# Fitting an antibody to a helical Nocardia protein

The site on this ESX-1 secretion-associated protein from Nocardia camponoti poses a mixed chemical problem. Its helices set aromatic and aliphatic side chains among polar and charged ones, so an antibody Fv must cover greasy surface without stranding groups that need hydrogen bonds.

Target: MAVGDSAVSQMWGAVNSGQLEINPESAREVASAYFRFAQQCDGWLNNARELTQISGFGGIESAKQLQHGFATKASDLIDVLLQLKSATLSMAQAHLTAADILGEEDSLNAAAIKAVGQ

Starting Fv: VH: QVQLVQSGAEVKKPGASVKVSCKASGYTFRYYGINWMRQAPGQGLEWMGWIIPLLDYTTYADKFQGRVTFTLDTSISTAYMELSRLRSDDTAVYYCARMNRDLISNAFDYWGQGTLVTVSS VL: DVVMTQSPLSLPVTLGQPASISCRSSQSVLFVNLKTQLHWYLQKPGQSPQLLIYLVSNRASGVPDRFSGSGSGTDFTLKISRVEAEDVGVYYCMQNRNFIATFGQGTKLEIK

Modelled complex:
């Protein structure tokens, strides 16, 4: 099970079932926050990728073993960060979809009010 | 309805840059991701990356990192892909496509018509 | 990172006969929203690719019901129950589970 799977699944469930308690503007603001966090994940991924490429530990055996250990840990971190980024982007998508649904409801309500007032 | 219209064919020399435009209509541009692909003559599709206009969030495929830049002009609902330091093996048809989110899918539901970029001496 | 492998790469078919295209992923393509992000595209001669099947088995709007998709895990199949002349083109599978898309090599369907 990937990082954030439960939270992402629950949010999409609420979107698909219409159990939304957030207005369109707030949903777009939340989506923006998730995109900003995804940018942070990209920064962390860049750092972790550099660690998989580390060198300069020298030619002795203990230094080579340390270099390998860092590269392995960096690869594990990359996997976790990719999962976190994916969950983050999916949450942003869900909030944009929620905003569209709620925005459509607002437009229909406004049209109905205008029709009644005529 | 949803339509993506790309700029016309270009001929470039090695070392130059090219900027391909993708004008969107029929939906709220700001809230859907635009993916860029290319297809060399007789070859398959290759993903280059994507951008979502909200916050200009971008991801570039590793192969193109450092040579490709995605930009936007939201006032005219247009996405741009710029590829620099062109080589002859960058000759391809370049496509933009919208990423779906309305169907809980990450599929590319609408594609531009393609832009042929030829890189030759 | 996820490698998509199609077979066959060339598929000559007699009109009216069935066709089947295989797509295998190097890793699971189950996404965080619990949907399998495996999609199929058709690129007809001289045209842009168009979405054919999304989420393994759902036909895109306007796609005839002679097209069907199936599969699970890492193995996926696109079937055409009766090939028509308009089905000629190159078929691509694609995964996009992590917002990093990869395509199969393509399967060129031709009428023999």
């Amino acid at each position: 099970m990937a990082v954030g799977d439960s939270a992402v699944s629950q949010m999409w469930g609420a979107v698909n079932s219409g159990q939304l308690e957030i207005n369109p503007e707030s949903a777009r603001e939340v989506a923006s926050a998730y995109f900003r966090f995804a940018q942070q994940c990209d920064g962390w991924l860049n750092n972790a990728r550099e660690l998989t490429q580390i060198s300069g530990f020298g030619g002795i055996e203990s230094a080579k073993q340390l270099q390998h250990g860092f590269a392995t840990k960096a690869s594990d971190l990359i996997d976790v960060l990719l999962q976190l980024k994916s969950a983050t982007l999916s949450m942003a998508q869900a909030h944009l979809t929620a905003a569209d649904i709620l925005g459509e409801e607002d437009s229909l309500n406004a049209a109905a009010i205008k029709a009644v007032g005529q | 309805q949803v339509q993506l219209v790309q700029s016309g064919a270009e001929v470039k020399k090695p070392g130059a840059s090219v900027k391909v435009s993708c004008k969107a209509s029929g939906y709220t541009f700001r809230y859907y991701g635009i993916n860029w692909m290319r297809q060399a003559p007789g070859q398959g599709l290759e993903w280059m990356g994507w951008i979502i206009p909200l916050l200009d969030y971008t991801t570039y495929a590793d192969k193109f990192q450092g040579r490709v830049t995605f930009t936007l002009d939201t006032s005219i609902s247009t996405a741009y892909m710029e590829l620099s330091r062109l080589r002859s093996d960058d000759t391809a048809v370049y496509y933009c496509a919208r990423m779906n989110r309305d169907l809980i899918s990450n599929a590319f539901d609408y594609w531009g018509q393609g832009t042929l970029v030829t890189v030759s001496s | 990172d996820v490698v998509m492998t199609q077979s066959p790469l060339s598929l000559p078919v007699t009109l009216g006969q069935p066709a089947s295209i295989s797509c295998r992923s190097s890793q699971s393509v189950l996404f965080v929203n619990l949907k399998t992000q495996l999609h199929w595209y058709l690129q007809k001669p001289g045209q842009s690719p168009q979405l054919l099947i999304y989420l393994v088995s759902n036909r895109a709007s306007g796609v005839p019901d002679r097209f069907s998709g199936s599969g699970s895990g890492t193995d996926f199949t696109l079937k055409i129950s009766r090939v028509e002349a308009e089905d000629v083109g190159v078929y691509y599978c694609m995964q996009n589970r992590n917002f990093i898309a990869t395509f199969g090599q393509g399967t060129k369907l031709e009428i023999k």

Numbering runs sequentially along each chain. All structures and binding outcomes here are computed, not measured. Each round mutates the incumbent, the best design so far.

## Round 1: heavy-chain Thr58 to Asn and Arg101 to Lys

The variant with heavy-chain Thr58 to Asn and Arg101 to Lys is a weaker predicted binder than the start. Thr58 only grazes target Asp42, whereas Arg101 lies against target Gln93, Leu96 and Thr97, hydrogen-bonding to Thr97 and salt-bridging to Asp100. Lysine keeps the charge but lacks the flat guanidinium group, a plausible cost, though two mutations and no reliable pose leave the cause open.

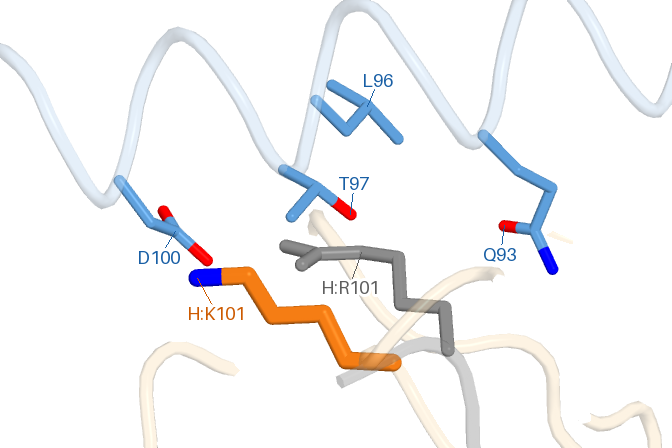
Heavy-chain Arg101 (old, gray) to Lys (new, orange), overlaid on the earlier pose, with target Gln93, Leu96, Thr97 and Asp100 (blue). Each close-up shows one of several predicted models, with close polar atoms joined by dashes; the description keeps to bonds found in a majority of the models.

## Round 2: heavy-chain Tyr57 to Leu and Thr59 to Glu

With heavy-chain Tyr57 to Leu and Thr59 to Glu, the Fv models as a severely compromised binder. Tyr57 normally touches target Phe35, Ala38, Gln39 and Leu89 and hydrogen-bonds to Asp42, while Thr59 bonds to target Lys85. The variant's placement is uncertain, but any attraction between glutamate and Lys85 fails to rescue it.

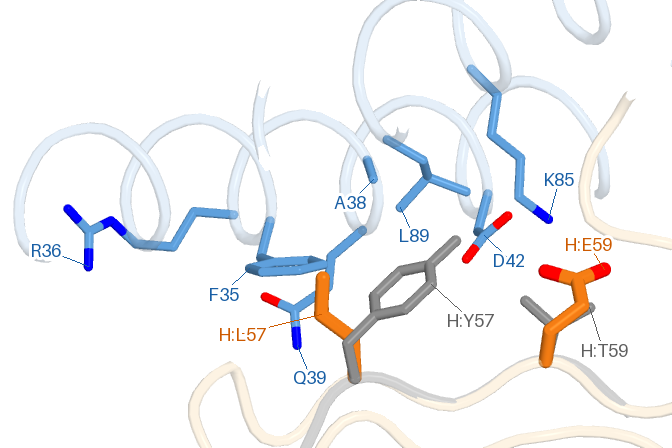
Heavy-chain Tyr57 to Leu and Thr59 to Glu, overlaid on the earlier pose, with target Phe35, Asp42 and Lys85.

## Round 3: heavy-chain Tyr57 to Ile

Heavy-chain Tyr57 to Ile looks like a step backward in the prediction. No dependable pose emerges, but this mutation stands alone, suggesting that hydrophobicity cannot replace a broad ring holding a hydroxyl out to target Asp42.

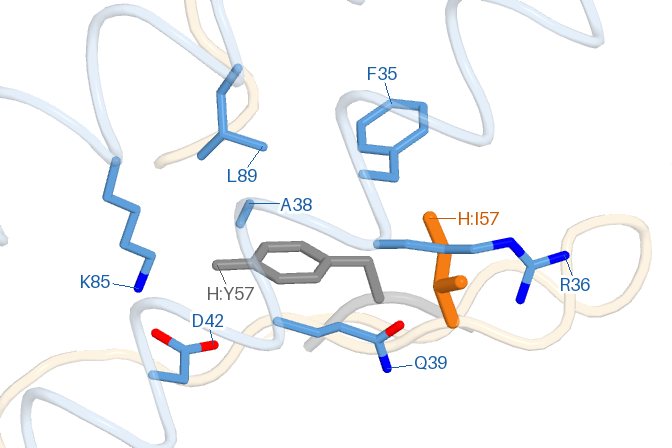
Heavy-chain Tyr57 to Ile, with target Phe35, Ala38, Gln39 and Asp42.

## Round 4: heavy-chain Gly33 to Phe

Heavy-chain Gly33 to Phe greatly improves predicted affinity and joins the incumbent. Glycine makes no consistent contact, whereas the ring packs against target Phe35 and Gln93, probably filling unused space. Elsewhere, heavy-chain Leu55 reaches target Arg36, heavy-chain Tyr57 trades contact with target Leu89 for a hydrogen bond to the Ala38 backbone, and heavy-chain Tyr31 loses its bond to target Arg28.

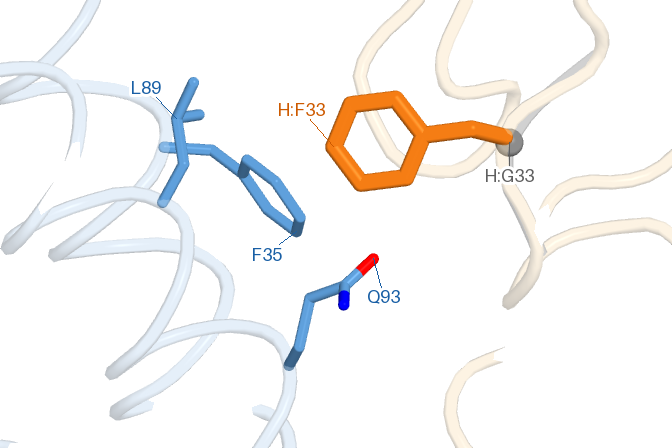
Heavy-chain Gly33 to Phe, with target Phe35, Leu89 and Gln93.

## Round 5: heavy-chain Leu54 to Gly and Leu55 to Ile

Heavy-chain Leu54 to Gly with Leu55 to Ile gives a far weaker predicted binder than the incumbent. Both leucines cover target Ser32 and Phe35, and Leu55 also meets Arg36. Deleting one side chain and rebranching the other may spoil that cover, though there is no trustworthy pose to check.

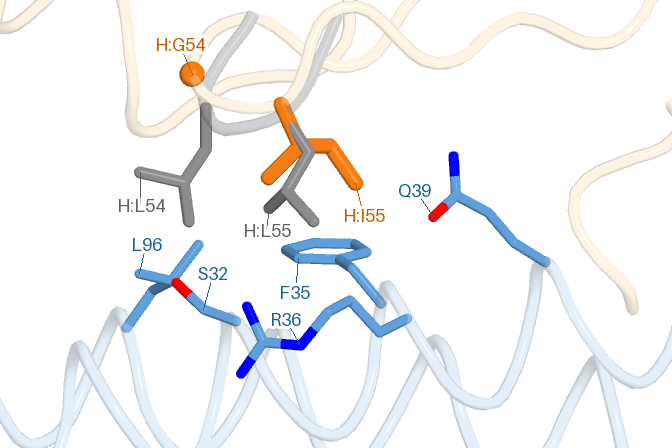
Heavy-chain Leu54 to Gly and Leu55 to Ile, overlaid on the earlier pose, with target Ser32, Phe35 and Arg36.

## Round 6: heavy-chain Tyr57 to Phe and Arg101 to Lys

Carrying heavy-chain Tyr57 to Phe and Arg101 to Lys, the Fv behaves computationally as a badly compromised binder. Both swaps seem conservative, yet they remove the hydroxyl suited to target Ala38 and Asp42 and the guanidinium suited to target Thr97 and Asp100. The pose is unresolved, and either loss could dominate.

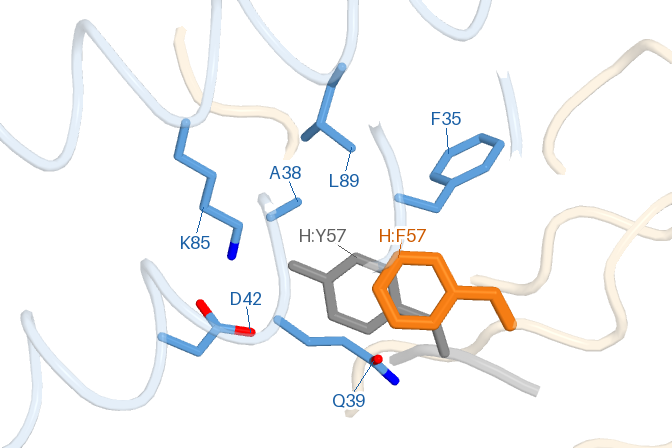
Heavy-chain Tyr57 to Phe, with target Ala38, Gln39 and Asp42.

## Round 7: heavy-chain Tyr57 to Arg and light-chain Val32 to Thr

Honestly, heavy-chain Tyr57 to Arg with light-chain Val32 to Thr looks like a long step backward in predicted binding. Arginine could pair with target Asp42 but sacrifices the ring, and threonine puts a hydroxyl where valine rests against target Asp5 and Val8. Without a credible pose, both explanations remain conjecture.

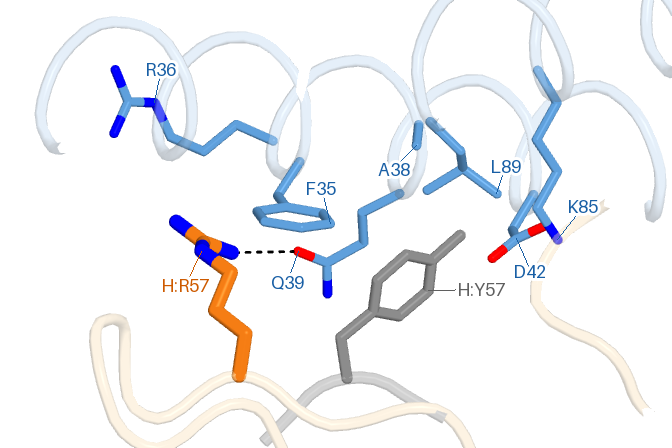
Heavy-chain Tyr57 to Arg, with target Phe35, Asp42 and Lys85.

## Round 8: heavy-chain Phe33 to Trp and light-chain Asn98 to Gln

Heavy-chain Phe33 to Trp with light-chain Asn98 to Gln weakens predicted affinity. Tryptophan gives up target Phe35, meeting Leu89 and hydrogen-bonding to Gln93. Glutamine bonds to target Ser86, as asparagine does, and also reaches Asp79 and Leu82. The Fv shifts, gaining a salt bridge from heavy-chain Arg30 to target Asp100 but pulling heavy-chain Leu54 off target Phe35. The new polar contacts apparently do not repay the lost packing.

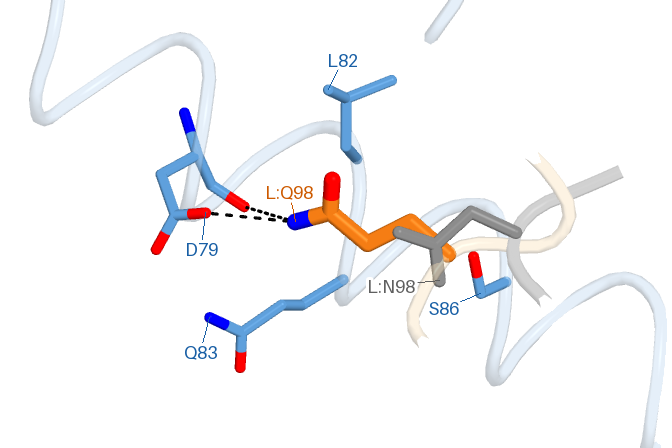
Light-chain Asn98 to Gln, with target Asp79, Leu82, Gln83 and Ser86.

## Round 9: heavy-chain Arg101 to Phe

The heavy-chain Arg101 to Phe variant is predicted to bind far more weakly than the incumbent. The ring still touches target Gln93, but the Leu96 packing, Thr97 hydrogen bond and Asp100 salt bridge disappear. Heavy-chain Arg30 also approaches the like-charged target Arg28. Bulk alone seems insufficient here.

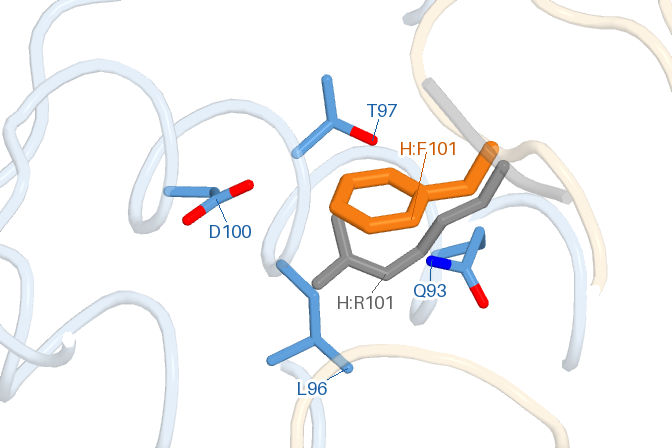
Heavy-chain Arg101 to Phe, with target Gln93, Leu96, Thr97 and Asp100.

## Round 10: light-chain Phe99 to Arg

Light-chain Phe99 to Arg models as a heavily compromised binder. Phenylalanine lies across target Ser86, Leu89, Ser90 and Gln93, whereas arginine hydrogen-bonds to the serines. The pose moves, and although heavy-chain Arg30 again finds target Asp100, heavy-chain Phe33 leaves target Phe35. The light-chain ring probably helps seat the whole Fv.

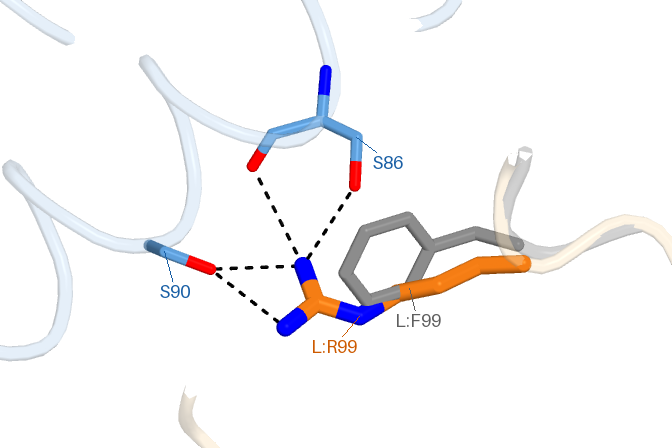
Light-chain Phe99 to Arg, the old binder overlaid on the new pose, with target Ser86 and Ser90.

## Round 11: heavy-chain Trp50 to Met and light-chain Val32 to Lys

Heavy-chain Trp50 to Met with light-chain Val32 to Lys looks like a major setback in the calculation. Methionine replaces a rigid ring against target Leu89, and lysine brings charge to a position touching target Asp5 but also nonpolar Val8. Either could hurt, and the complex is too uncertain to say which.

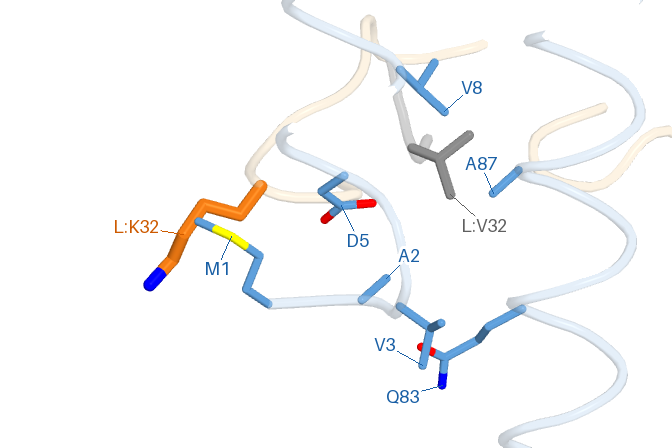
Light-chain Val32 to Lys, overlaid on the earlier pose, with target Asp5, Val8 and Ala87.

## Round 12: heavy-chain Ile52 to Asp and light-chain Leu34 to Tyr

Heavy-chain Ile52 to Asp with light-chain Leu34 to Tyr sharply weakens predicted affinity. Ile52 contacts target Phe35, where burying a carboxylate should be costly, and tyrosine may be too large where Leu34 meets target Ser9. No reliable pose tests either idea.

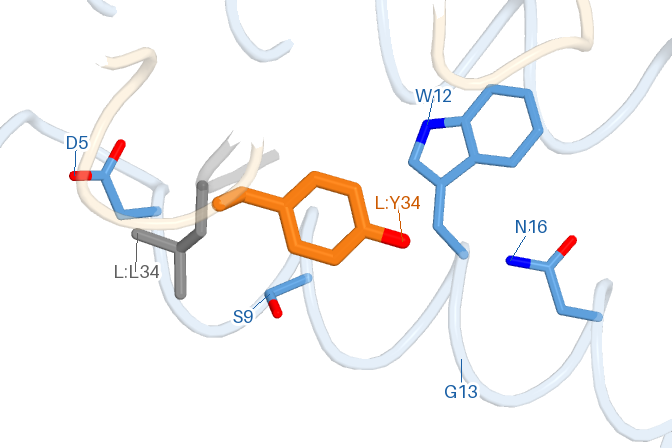
Light-chain Leu34 to Tyr, overlaid on the earlier pose, with target Asp5, Ser9 and Trp12.

## Round 13: heavy-chain Leu103 to Gly and Ile104 to Gly

Heavy-chain Leu103 to Gly with Ile104 to Gly gives a stronger predicted binder, which becomes the incumbent. Leu103 has no persistent contact and Ile104 leans on target Trp12; the glycines merely brush Trp12, with Gly103 also skimming Asn16. Meanwhile heavy-chain Tyr32 gains a hydrogen bond to target Asp100. Light-chain Val32 leaves target Asp5 and bonds through its backbone to Ser6, and light-chain Leu34 reaches target Val3. Trimming the loop may let its neighbours settle, though neither glycine can be credited alone.

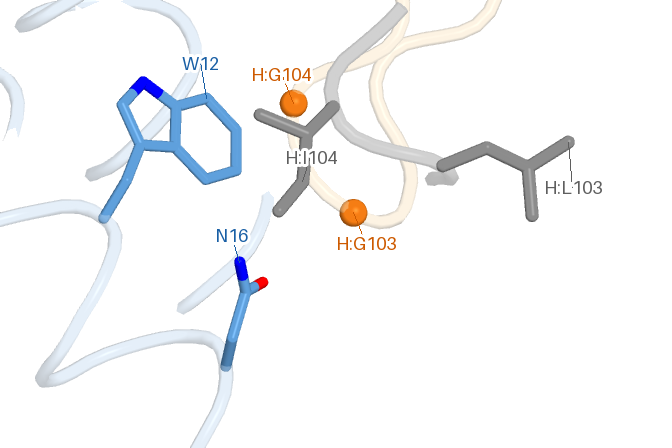
Heavy-chain Leu103 to Gly and Ile104 to Gly, with target Trp12 and Asn16.

## Round 14: light-chain Ile100 to Leu

Light-chain Ile100 to Leu models as roughly equivalent to the incumbent and is not kept. Neither side chain steadily engages the target, which fits that result, although light-chain Leu34 loses touch with target Val3.

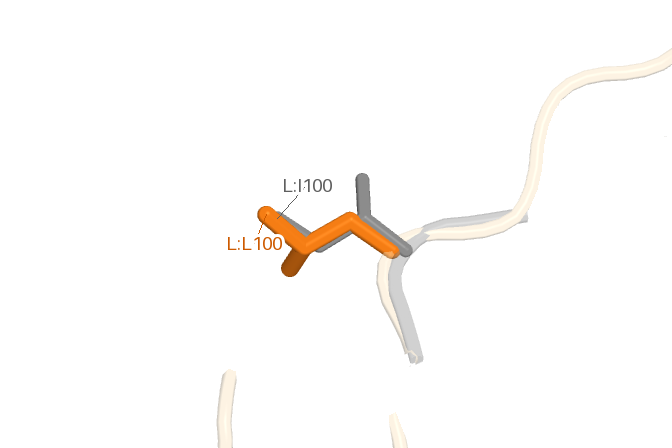
Light-chain Ile100 to Leu, with no target residue close enough to draw.

## What the target wants

The best design carries heavy-chain Gly33 to Phe, Leu103 to Gly and Ile104 to Gly. It is predicted to bind far better than the start, with a confidently modelled interface.

Final Fv: VH: QVQLVQSGAEVKKPGASVKVSCKASGYTFRYYFINWMRQAPGQGLEWMGWIIPLLDYTTYADKFQGRVTFTLDTSISTAYMELSRLRSDDTAVYYCARMNRDGGSNAFDYWGQGTLVTVSS VL: DVVMTQSPLSLPVTLGQPASISCRSSQSVLFVNLKTQLHWYLQKPGQSPQLLIYLVSNRASGVPDRFSGSGSGTDFTLKISRVEAEDVGVYYCMQNRNFIATFGQGTKLEIK

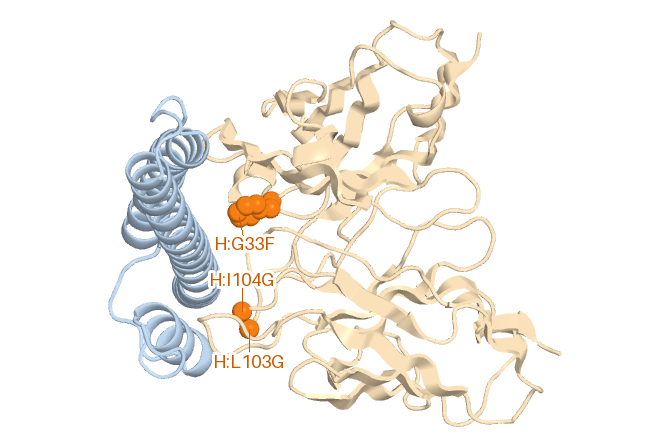
The final complex, target pale blue and binder pale orange, with side chains that differ from the start as orange spheres.

The predictions favor hydrophobic cover over target Phe35, from heavy-chain Phe33, Ile52, Leu54 and Leu55, and aromatic rings against target Leu89, from heavy-chain Trp50 and light-chain Phe99. They favor tyrosine at heavy-chain 57, facing target Asp42, and arginine at heavy-chain 101, facing target Thr97 and Asp100, each combining packing with hydrogen bonding. Near target Trp12, paired glycines at heavy-chain 103 and 104 fare better than the bulky originals.

They argue against replacing that tyrosine or arginine, putting charge into the hydrophobic contacts, or accepting extra hydrogen bonds at the expense of packing around target Phe35.